Substitutions in a minibinder against a bacterial radical SAM core domain-containing protein

The target was a bacterial radical SAM core domain-containing protein: MAGTYKVRYGPDGVHLFDRTTGTNILMDEILVPEREWSKSPRQVSIALTNLCNLNCTHCYAPKSSSELDLSTLQQWLVELDKNGCFGVGFGGGEPTLYKGFVELCEFGSRETELAITFTTHGHTLTEKLIGKLKGHVHFIRVSMDGVGGNYESIRGKKFTDLLHSLSLLQDQISYGINYVVNATTINDLDRAVAICEKFGASELLLLPEVCSGLGAGIDELSLKALHQWAKDYKGSVRLSVSEPFKAEFQVIEPCIKENDIQSYIHINANAEVKRNSFTNDCVLIGTNGVLSALEKLAI

The starting binder was: MIELKIEQKNGEVIVEIDGKIEKKKLNSKPLSFKLNIKDLKVKIDDEPIEEDVLEKIAEKYKDNIKIEIFQASDGSLYIKIRKLK

The predicted pose of the binder on its target:
Amino acid sequence: MAGTYKVRYGPDGVHLFDRTTGTNILMDEILVPEREWSKSPRQVSIALTNLCNLNCTHCYAPKSSSELDLSTLQQWLVELDKNGCFGVGFGGGEPTLYKGFVELCEFGSRETELAITFTTHGHTLTEKLIGKLKGHVHFIRVSMDGVGGNYESIRGKKFTDLLHSLSLLQDQISYGINYVVNATTINDLDRAVAICEKFGASELLLLPEVCSGLGAGIDELSLKALHQWAKDYKGSVRLSVSEPFKAEFQVIEPCIKENDIQSYIHINANAEVKRNSFTNDCVLIGTNGVLSALEKLAI
Amino acid sequence: MIELKIEQKNGEVIVEIDGKIEKKKLNSKPLSFKLNIKDLKVKIDDEPIEEDVLEKIAEKYKDNIKIEIFQASDGSLYIKIRKLK
């Protein structure tokens, strides 16, 4: 099937995106008048539910019971899609615990041009669930903080169970590893790469621990070690790094004229828009939809 | 007619222009090529770019262009199209 490129207009010009390949074409010398800019953020994360079946020591998800309504989510996906959003990432506590999860992914893939993605601890993944998601979900991010004993200490689950989940994903749905880096997990990075290579992960996303929730943030020694490790990196798995730490790594940023809201926003399980999942400022999404709420989320 | 083929395999970006192949690991320096937009056909992972996409590019760039190919910090493949000079 030939790829269909979705078009977005913004301060960085004309941006084309293919959700199937993840490929971007950017014409950043074309000046687009602001009245023609796409109104949606380029990427949106949505916490479907606060439910999670793990008690992680550094979990960033709220421990409340809130969850979003399915028909409301579907309306938001259509709004975002029509206004130039390229993709959504479902999260929260554990998004696979959301009762309508499969139906939501199917709706997103069939009724929108959005890239449909989600983040999971991986322990709810089965052959049956993966079979239902295949063809509708374009990328999965699996959390793996540390390897072996360190993983088990942090996540409270057997590491071999995680590896089984990765084996189920291999050759079925493209996926990457989200790896929180701190003083404990920094020492497991080479083994994490070996796991990614063995089980076919497309990406290792390095997430230096942010000061929030139960976490104190990454210490200076570990951050320096991470920077040196990344500089010396020779593995085959693709590395990426979280937004707060991009400046400390020699990475290429294509959309440099977007402000933070134009690039990314978060929707929590209380139907509130936020600049990201760690900020306190929020605006309730009312009957006028996501974009109306975003206009009120001004500095 | 210049045919540009771009593939992502084994952590590398493979670019072929008229049978000349370059391979780069992701997160390396951008690959840069100077091309005439009127003679360009593009395939990414063996899929051709649609003619209406190429027409939009041709409307904006009537002359020789510079193409930069790189991996962004989030791991995604980018093809930047810029005016030559």

All structures and binding outcomes described here were predicted by computation, and none was measured in an assay.

The first design combined Ile57Thr, Asp74Ile and Arg82Lys. In the starting binder, helix residue Ile57 lay against target Met27, loop residue Asp74 grazed target Glu203 and Ser240, and strand residue Arg82 formed salt bridges with target Asp28 and Glu29. The design ranked far lower than the start, which remained the current lead. No reliable binding pose emerged, so contacts could not explain the drop.

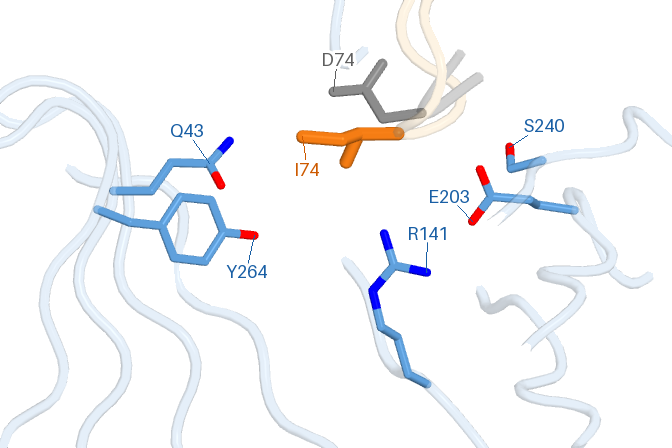
Asp74Ile near target Glu203 and Ser240, with the old side chain gray, the new one orange and target residues blue. Throughout, dashed lines are the polar contacts of just the one model drawn; some don't hold up in repeat predictions, and the text doesn't count them.

Ile49Leu and Asp74Glu altered two binder loops, where Ile49 had rested on target Tyr5 and Asp74 had grazed target Glu203 and Ser240. The pair was predicted to be beneficial and became the current lead. Leu49 reached target Ile25 as well as Tyr5, while the longer Glu74 came just within reach of target Lys246. Better hydrophobic packing or charge attraction could have contributed.

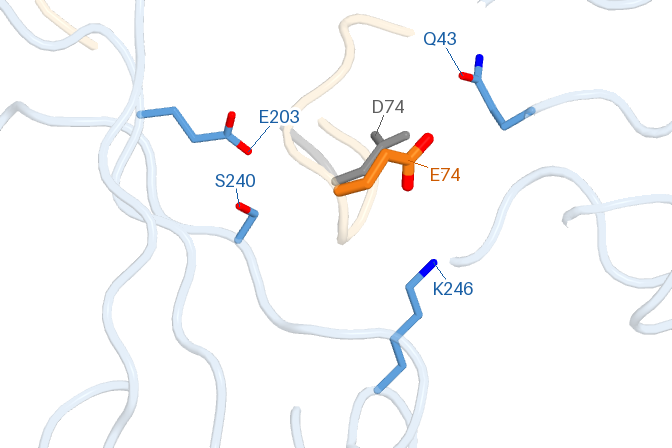
Asp74Glu with target Glu203, Ser240 and Lys246.

Ile57Glu and Ile81Val replaced a helix residue that brushed target Met27 and a strand residue that contacted target Ile25 and Met27. This design scored far below the current lead. Val81 kept its backbone hydrogen bond to target Leu26 but lost Ile25, and Glu57 lay against target Val14 and Met27. Placing a charge among nonpolar side chains while thinning the nearby packing was probably costly.

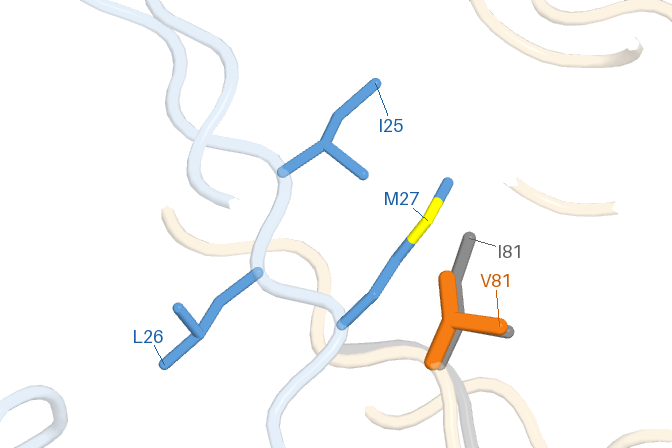
Ile81Val with target Ile25, Leu26 and Met27.

Leu49Phe came with Ile79Ser. Binder Leu49 had touched target Tyr5 and Ile25, and Ile79 had paired through its backbone with target Asn24 and Leu26. The calculation disfavored the design. The binder adopted a different pose, with Phe49 on target Tyr5 and Leu16, and Ser79 hydrogen bonded to target Val241 and Glu253. The original strand pairing may have been a better fit.

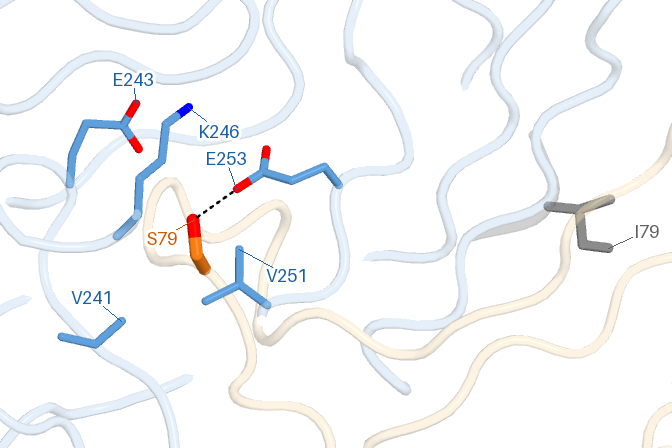
Ile79Ser near target Val241, Val251 and Glu253, with the old binder laid onto the new pose.

The next design carried Leu49Met, Tyr61Phe and Ser73Phe, all in loops. Leu49 had contacted target Tyr5 and Ile25, Tyr61 had touched target Met27, and Ser73 had hydrogen bonded to target Lys246 and Glu253. Together they were predicted to be neutral, and none was kept. Met49 preserved the leucine's contacts, Phe61 added target Ile30, and Phe73 traded side-chain hydrogen bonds for wider packing, while binder Ile81 lost Met27. Gains and losses may have cancelled.

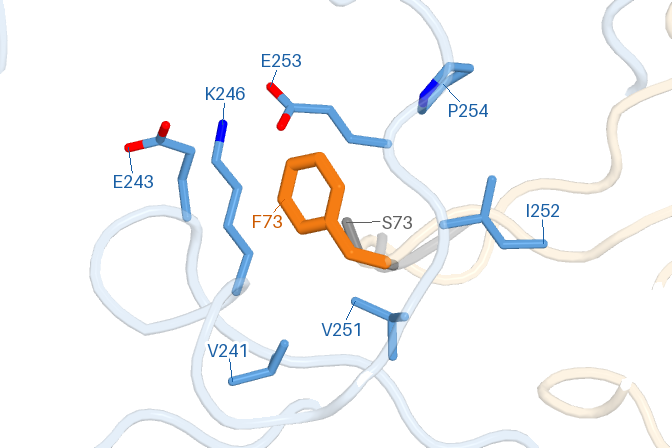
Ser73Phe with target Val241, Glu243, Lys246, Val251 and Glu253.

Lys60Phe and Lys80Asn removed a helix lysine lying on target Ile30 and a strand lysine salt bridged to target Asp28. The design ranked lower. Phe60 touched target Glu29 and Ile30, whereas Asn80 left Asp28 for target Leu26. Binder Ser73 also lost its bond to target Lys246, and binder Arg82 its bridge to Glu29. Removing positive charge beside the acidic Asp28 and Glu29 was a plausible cause.

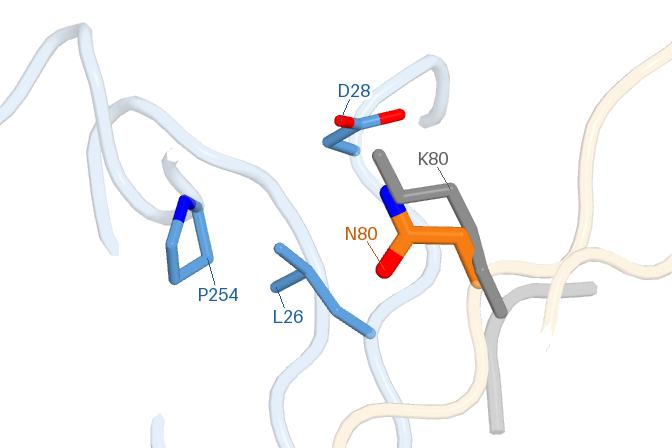
Lys80Asn with target Leu26, Asp28 and Pro254.

Glu50Phe was paired with Tyr78Leu. Loop residue Glu50 had skimmed target Ala2 and Gly3, while strand residue Tyr78 had nestled against target His15, Asn24 and Pro254. The combination was expected to reduce affinity greatly. Phe50 made only marginal contact, Leu78 no longer reached His15, and binder Pro30, Tyr61 and Phe70 each lost packing. The tyrosine ring may have helped seat the surrounding interface.

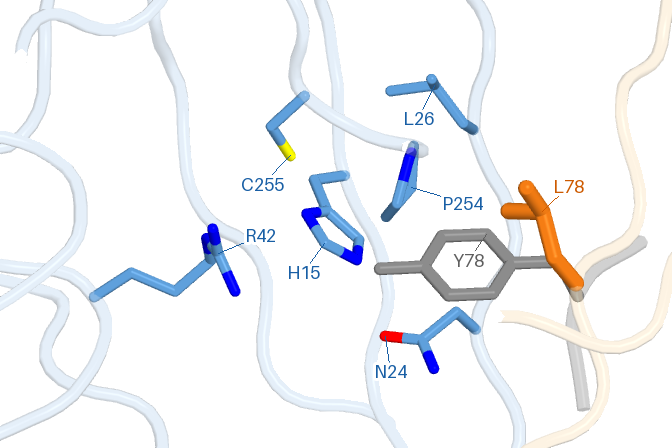
Tyr78Leu with target His15, Asn24 and Pro254.

Gln8Met, Gln71Leu and Arg82Asn fell in three binder strands. Gln8 had grazed target Arg238, Gln71 had lain against it while hydrogen bonding to the backbone of target Leu239, and Arg82 had bridged to target Asp28 and Glu29. The design scored below the current lead. Met8 and Leu71 scarcely reached Arg238, and Asn82 touched Glu29 without either salt bridge. The lost polar interactions probably mattered, though their separate effects were unresolved.

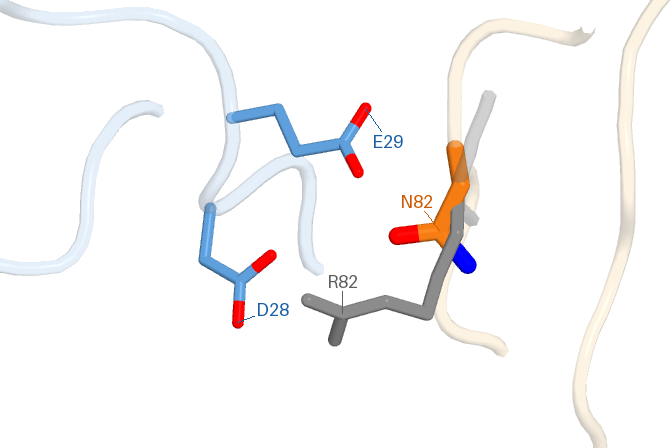
Arg82Asn with target Asp28 and Glu29.

Ser76Gln and Leu77Tyr changed neighbors in the binder's pairing strand. Ser76 had lightly touched target Gly22 and Asn24, and the Leu77 backbone had hydrogen bonded to Asn24. The calculation strongly disfavored the pair. Both new residues made only glancing contact, the bonds at position 77 vanished, and binder Ser73 lost its hold on target Val241, Val251 and Glu253. The larger side chains may have unseated this segment, despite a new bond from binder Gly75 to target Glu203.

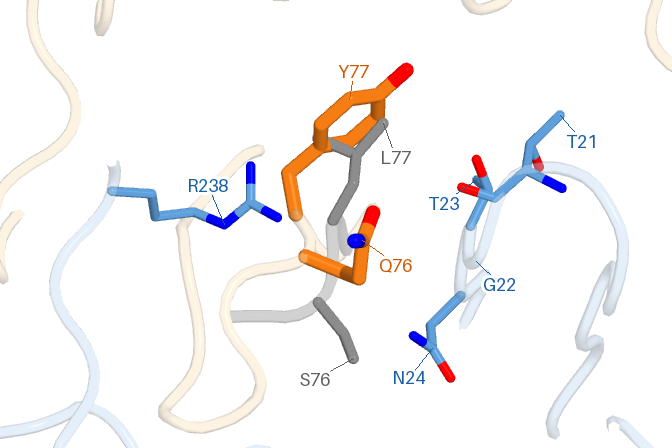
Leu77Tyr and Ser76Gln with target Gly22, Thr23 and Asn24.

In the same strand, Ile79Phe and Arg82Leu replaced a residue paired with target Asn24 and Leu26 and one bridged to target Asp28 and Glu29. They were predicted to be deleterious. Phe79 retained the backbone bonds and added packing against target Thr23 and Ile25, but Leu82 merely rested on Glu29. A hydrocarbon in place of the arginine likely suited this acidic patch poorly.

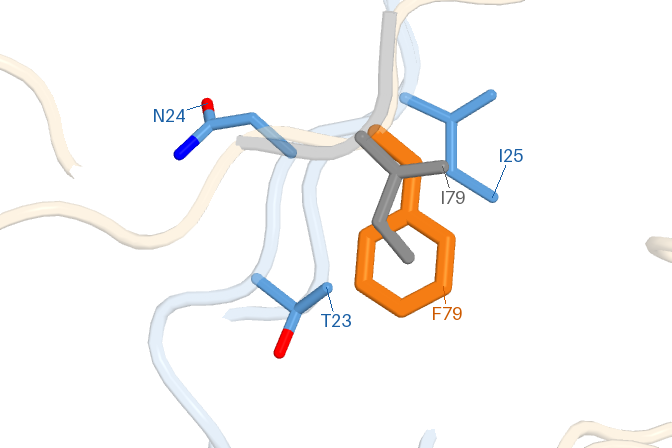
Ile79Phe with target Thr23, Asn24 and Ile25.

Asn27Asp changed a binder loop residue with no lasting target contact, and the accompanying Leu77Gln changed one whose backbone bonded to target Asn24. The design ranked far lower. Asp27 still had no steady partner, and Gln77 kept only part of the bonding to Asn24. The pose shifted, bringing binder Ile44 onto target Tyr5 and Ile25 but breaking bonds from binder Ser73 to target Val241 and Lys246. Leucine at 77 may have helped keep the strand aligned.

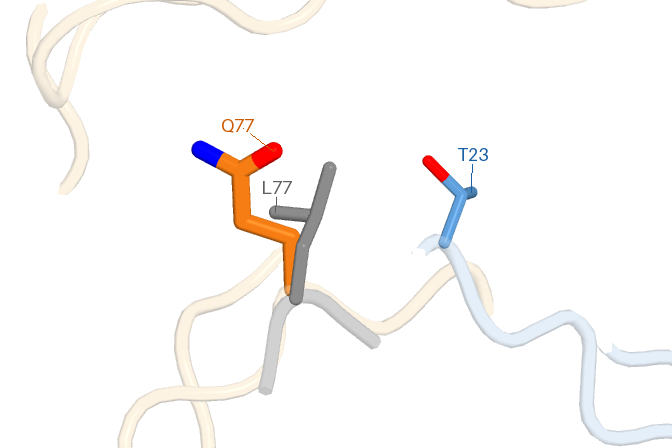
Leu77Gln beside target Thr23.

Lys56Leu and Lys80Arg replaced a helix lysine that just reached target Val7 and the strand lysine bridged to target Asp28. Expected to enhance affinity, this design became the current lead. Leu56 settled against target Leu16 and Met27. Arg80 stayed on Asp28 without a salt bridge, and binder Arg82 lost its bridge to target Glu29. Added hydrophobic burial at 56 seemed the likelier source of the gain, although neither substitution was tried alone.

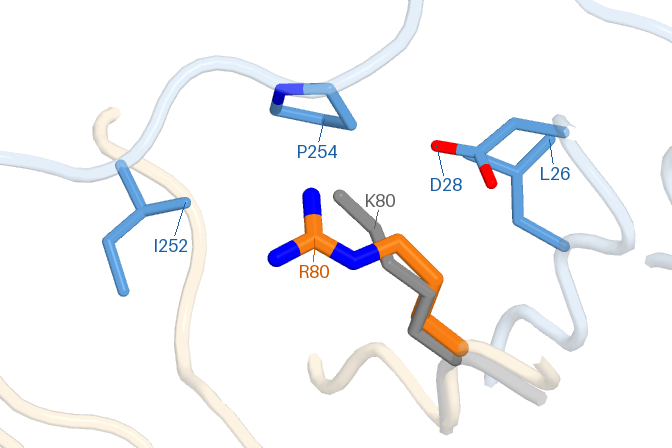
Lys80Arg with target Leu26, Asp28, Ile252 and Pro254.

Leu49Lys and Ile79Thr altered two binder residues that both contacted target Ile25, with Leu49 also covering target Tyr5. The result scored far below the current lead. Lys49 made no stable contact, and Thr79 kept its backbone pairing but lost Ile25. Although binder Ile81 regained Ile25, the more polar side chains probably left this nonpolar surface poorly covered.

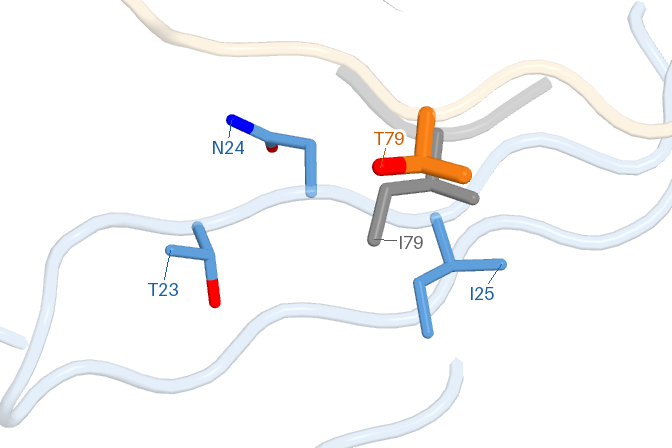
Ile79Thr with target Thr23, Asn24 and Ile25.

Phe70Ile and Tyr78Leu made two aromatic strand residues aliphatic. Phe70 had lain on target Ile252 and Pro254, and Tyr78 on target His15, Asn24, Leu26 and Pro254. The pair was disfavored by the calculation. Ile70 lost Pro254 and Leu78 lost His15 and Leu26, while binder Pro30 came away from Ile252. As in the earlier Tyr78Leu design, smaller side chains seemed unable to span this surface.

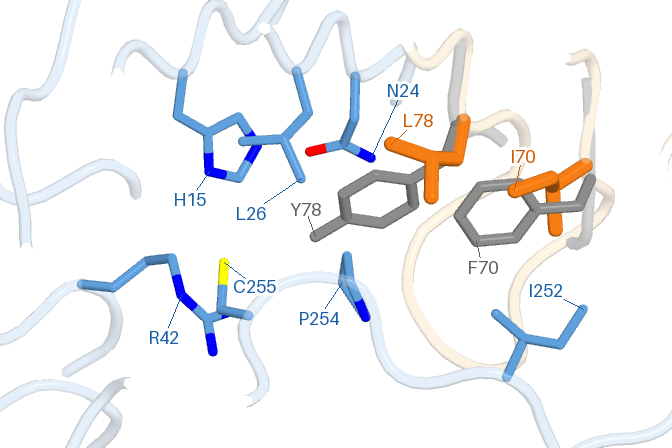
Tyr78Leu and Phe70Ile with target His15, Leu26, Ile252 and Pro254.

Another design joined Asn10Asp, Ile44Val and Lys60Tyr. Loop residue Asn10 had brushed target Ser236, strand residue Ile44 had touched target Thr23, and helix residue Lys60 had lain across target Met27 and Ile30. It ranked higher and became the current lead. Asp10 sat more closely on Ser236, Val44 kept Thr23, and Tyr60 added target Val14, though binder Leu56 lost Met27. A ring plausibly suited this hydrophobic patch, but its share was uncertain, and Phe60 had appeared in a lower-ranking design alongside Lys80Asn.

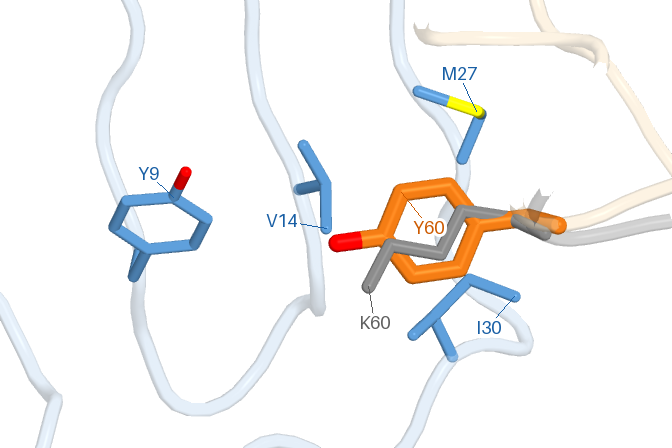
Lys60Tyr with target Tyr9, Val14, Met27 and Ile30.

Gln8Phe, Asp45Gly and Glu47Lys changed a strand residue that grazed target Arg238 and two loop residues without steady target contacts. The design scored about level with the current lead and was not kept. Phe8 skimmed target Thr23, Gly45 remained free, and Lys47 engaged target Gly3 and Tyr5 and formed a salt bridge with target Asp18. These gains may have been offset by lost hydrogen bonds from binder Gly11 and Glu50 to the target backbone at Ser236 and Thr4.

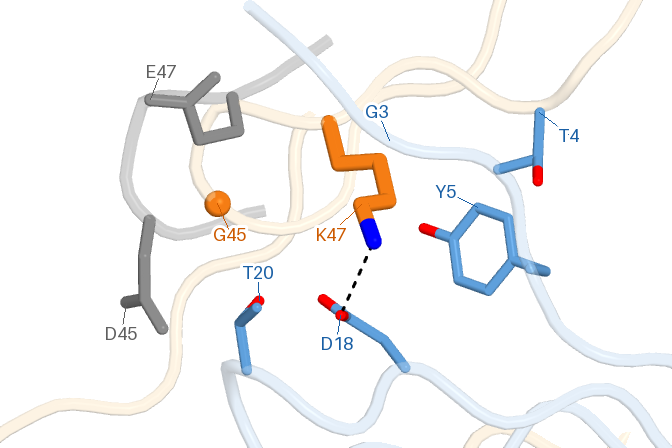
Glu47Lys and Asp45Gly with target Gly3, Tyr5 and Asp18.

Leu49Ile, Glu50Pro and Glu74Asp all lay in binder loops. Leu49 had contacted target Tyr5 and Ile25, Glu50 had hydrogen bonded to target Thr4, and Glu74 had bridged to target Lys246 while close to target Glu253. The set was predicted to be neutral, leaving the current lead in place. Ile49 kept Ile25, Pro50 took over Tyr5, and Asp74 only grazed target Glu203 and Ser240. Proline packing and reduced repulsion from Glu253 may have balanced the lost polar bonds.

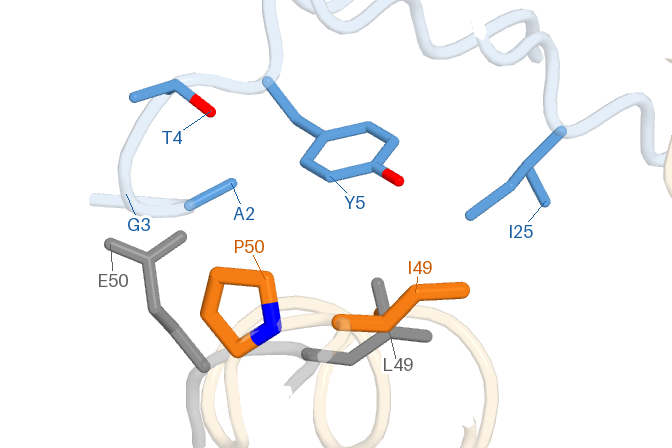
Glu50Pro and Leu49Ile with target Thr4, Tyr5 and Ile25.

The best design overall ranked far higher than the start and had a confidently predicted interface. It carried Asn10Asp, Ile44Val, Ile49Leu, Lys56Leu, Lys60Tyr, Asp74Glu and Lys80Arg: MIELKIEQKDGEVIVEIDGKIEKKKLNSKPLSFKLNIKDLKVKVDDEPLEEDVLELIAEYYKDNIKIEIFQASEGSLYIRIRKLK

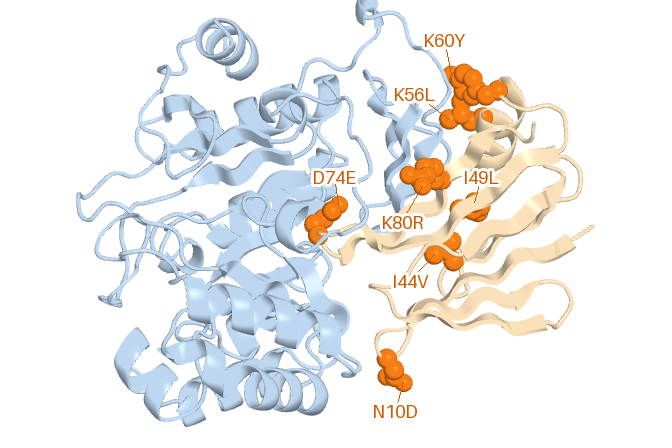
The whole final complex, with the target pale blue, the binder pale orange and side chains that differ from the start as orange spheres.

The predictions favored a binder strand paired with target Asn24 and Leu26 through Leu77, Ile79 and Ile81, with hydrophobic packing on both sides. On one side, they favored an aliphatic residue at binder position 49 over target Tyr5 and Ile25, and binder Leu56, Ile57 and Tyr60 over target Val7, Val14, Leu16, Met27 and Ile30. On the other, they favored aromatic rings at binder positions 70 and 78 around target Pro254. Positive side chains at binder positions 80 and 82 suited target Asp28 and Glu29, while the loop at binder Ser73 bonded to the backbone of target Val241.

The calculation disfavored designs that put polar or charged residues at binder positions 49, 57 or 79, replaced Leu77, shrank Tyr78, or removed the charge at 80 or 82. Extra contacts brought no clear predicted gain in several designs that also gave up hydrogen bonds. Because every design combined substitutions, these preferences for individual positions remained inferences.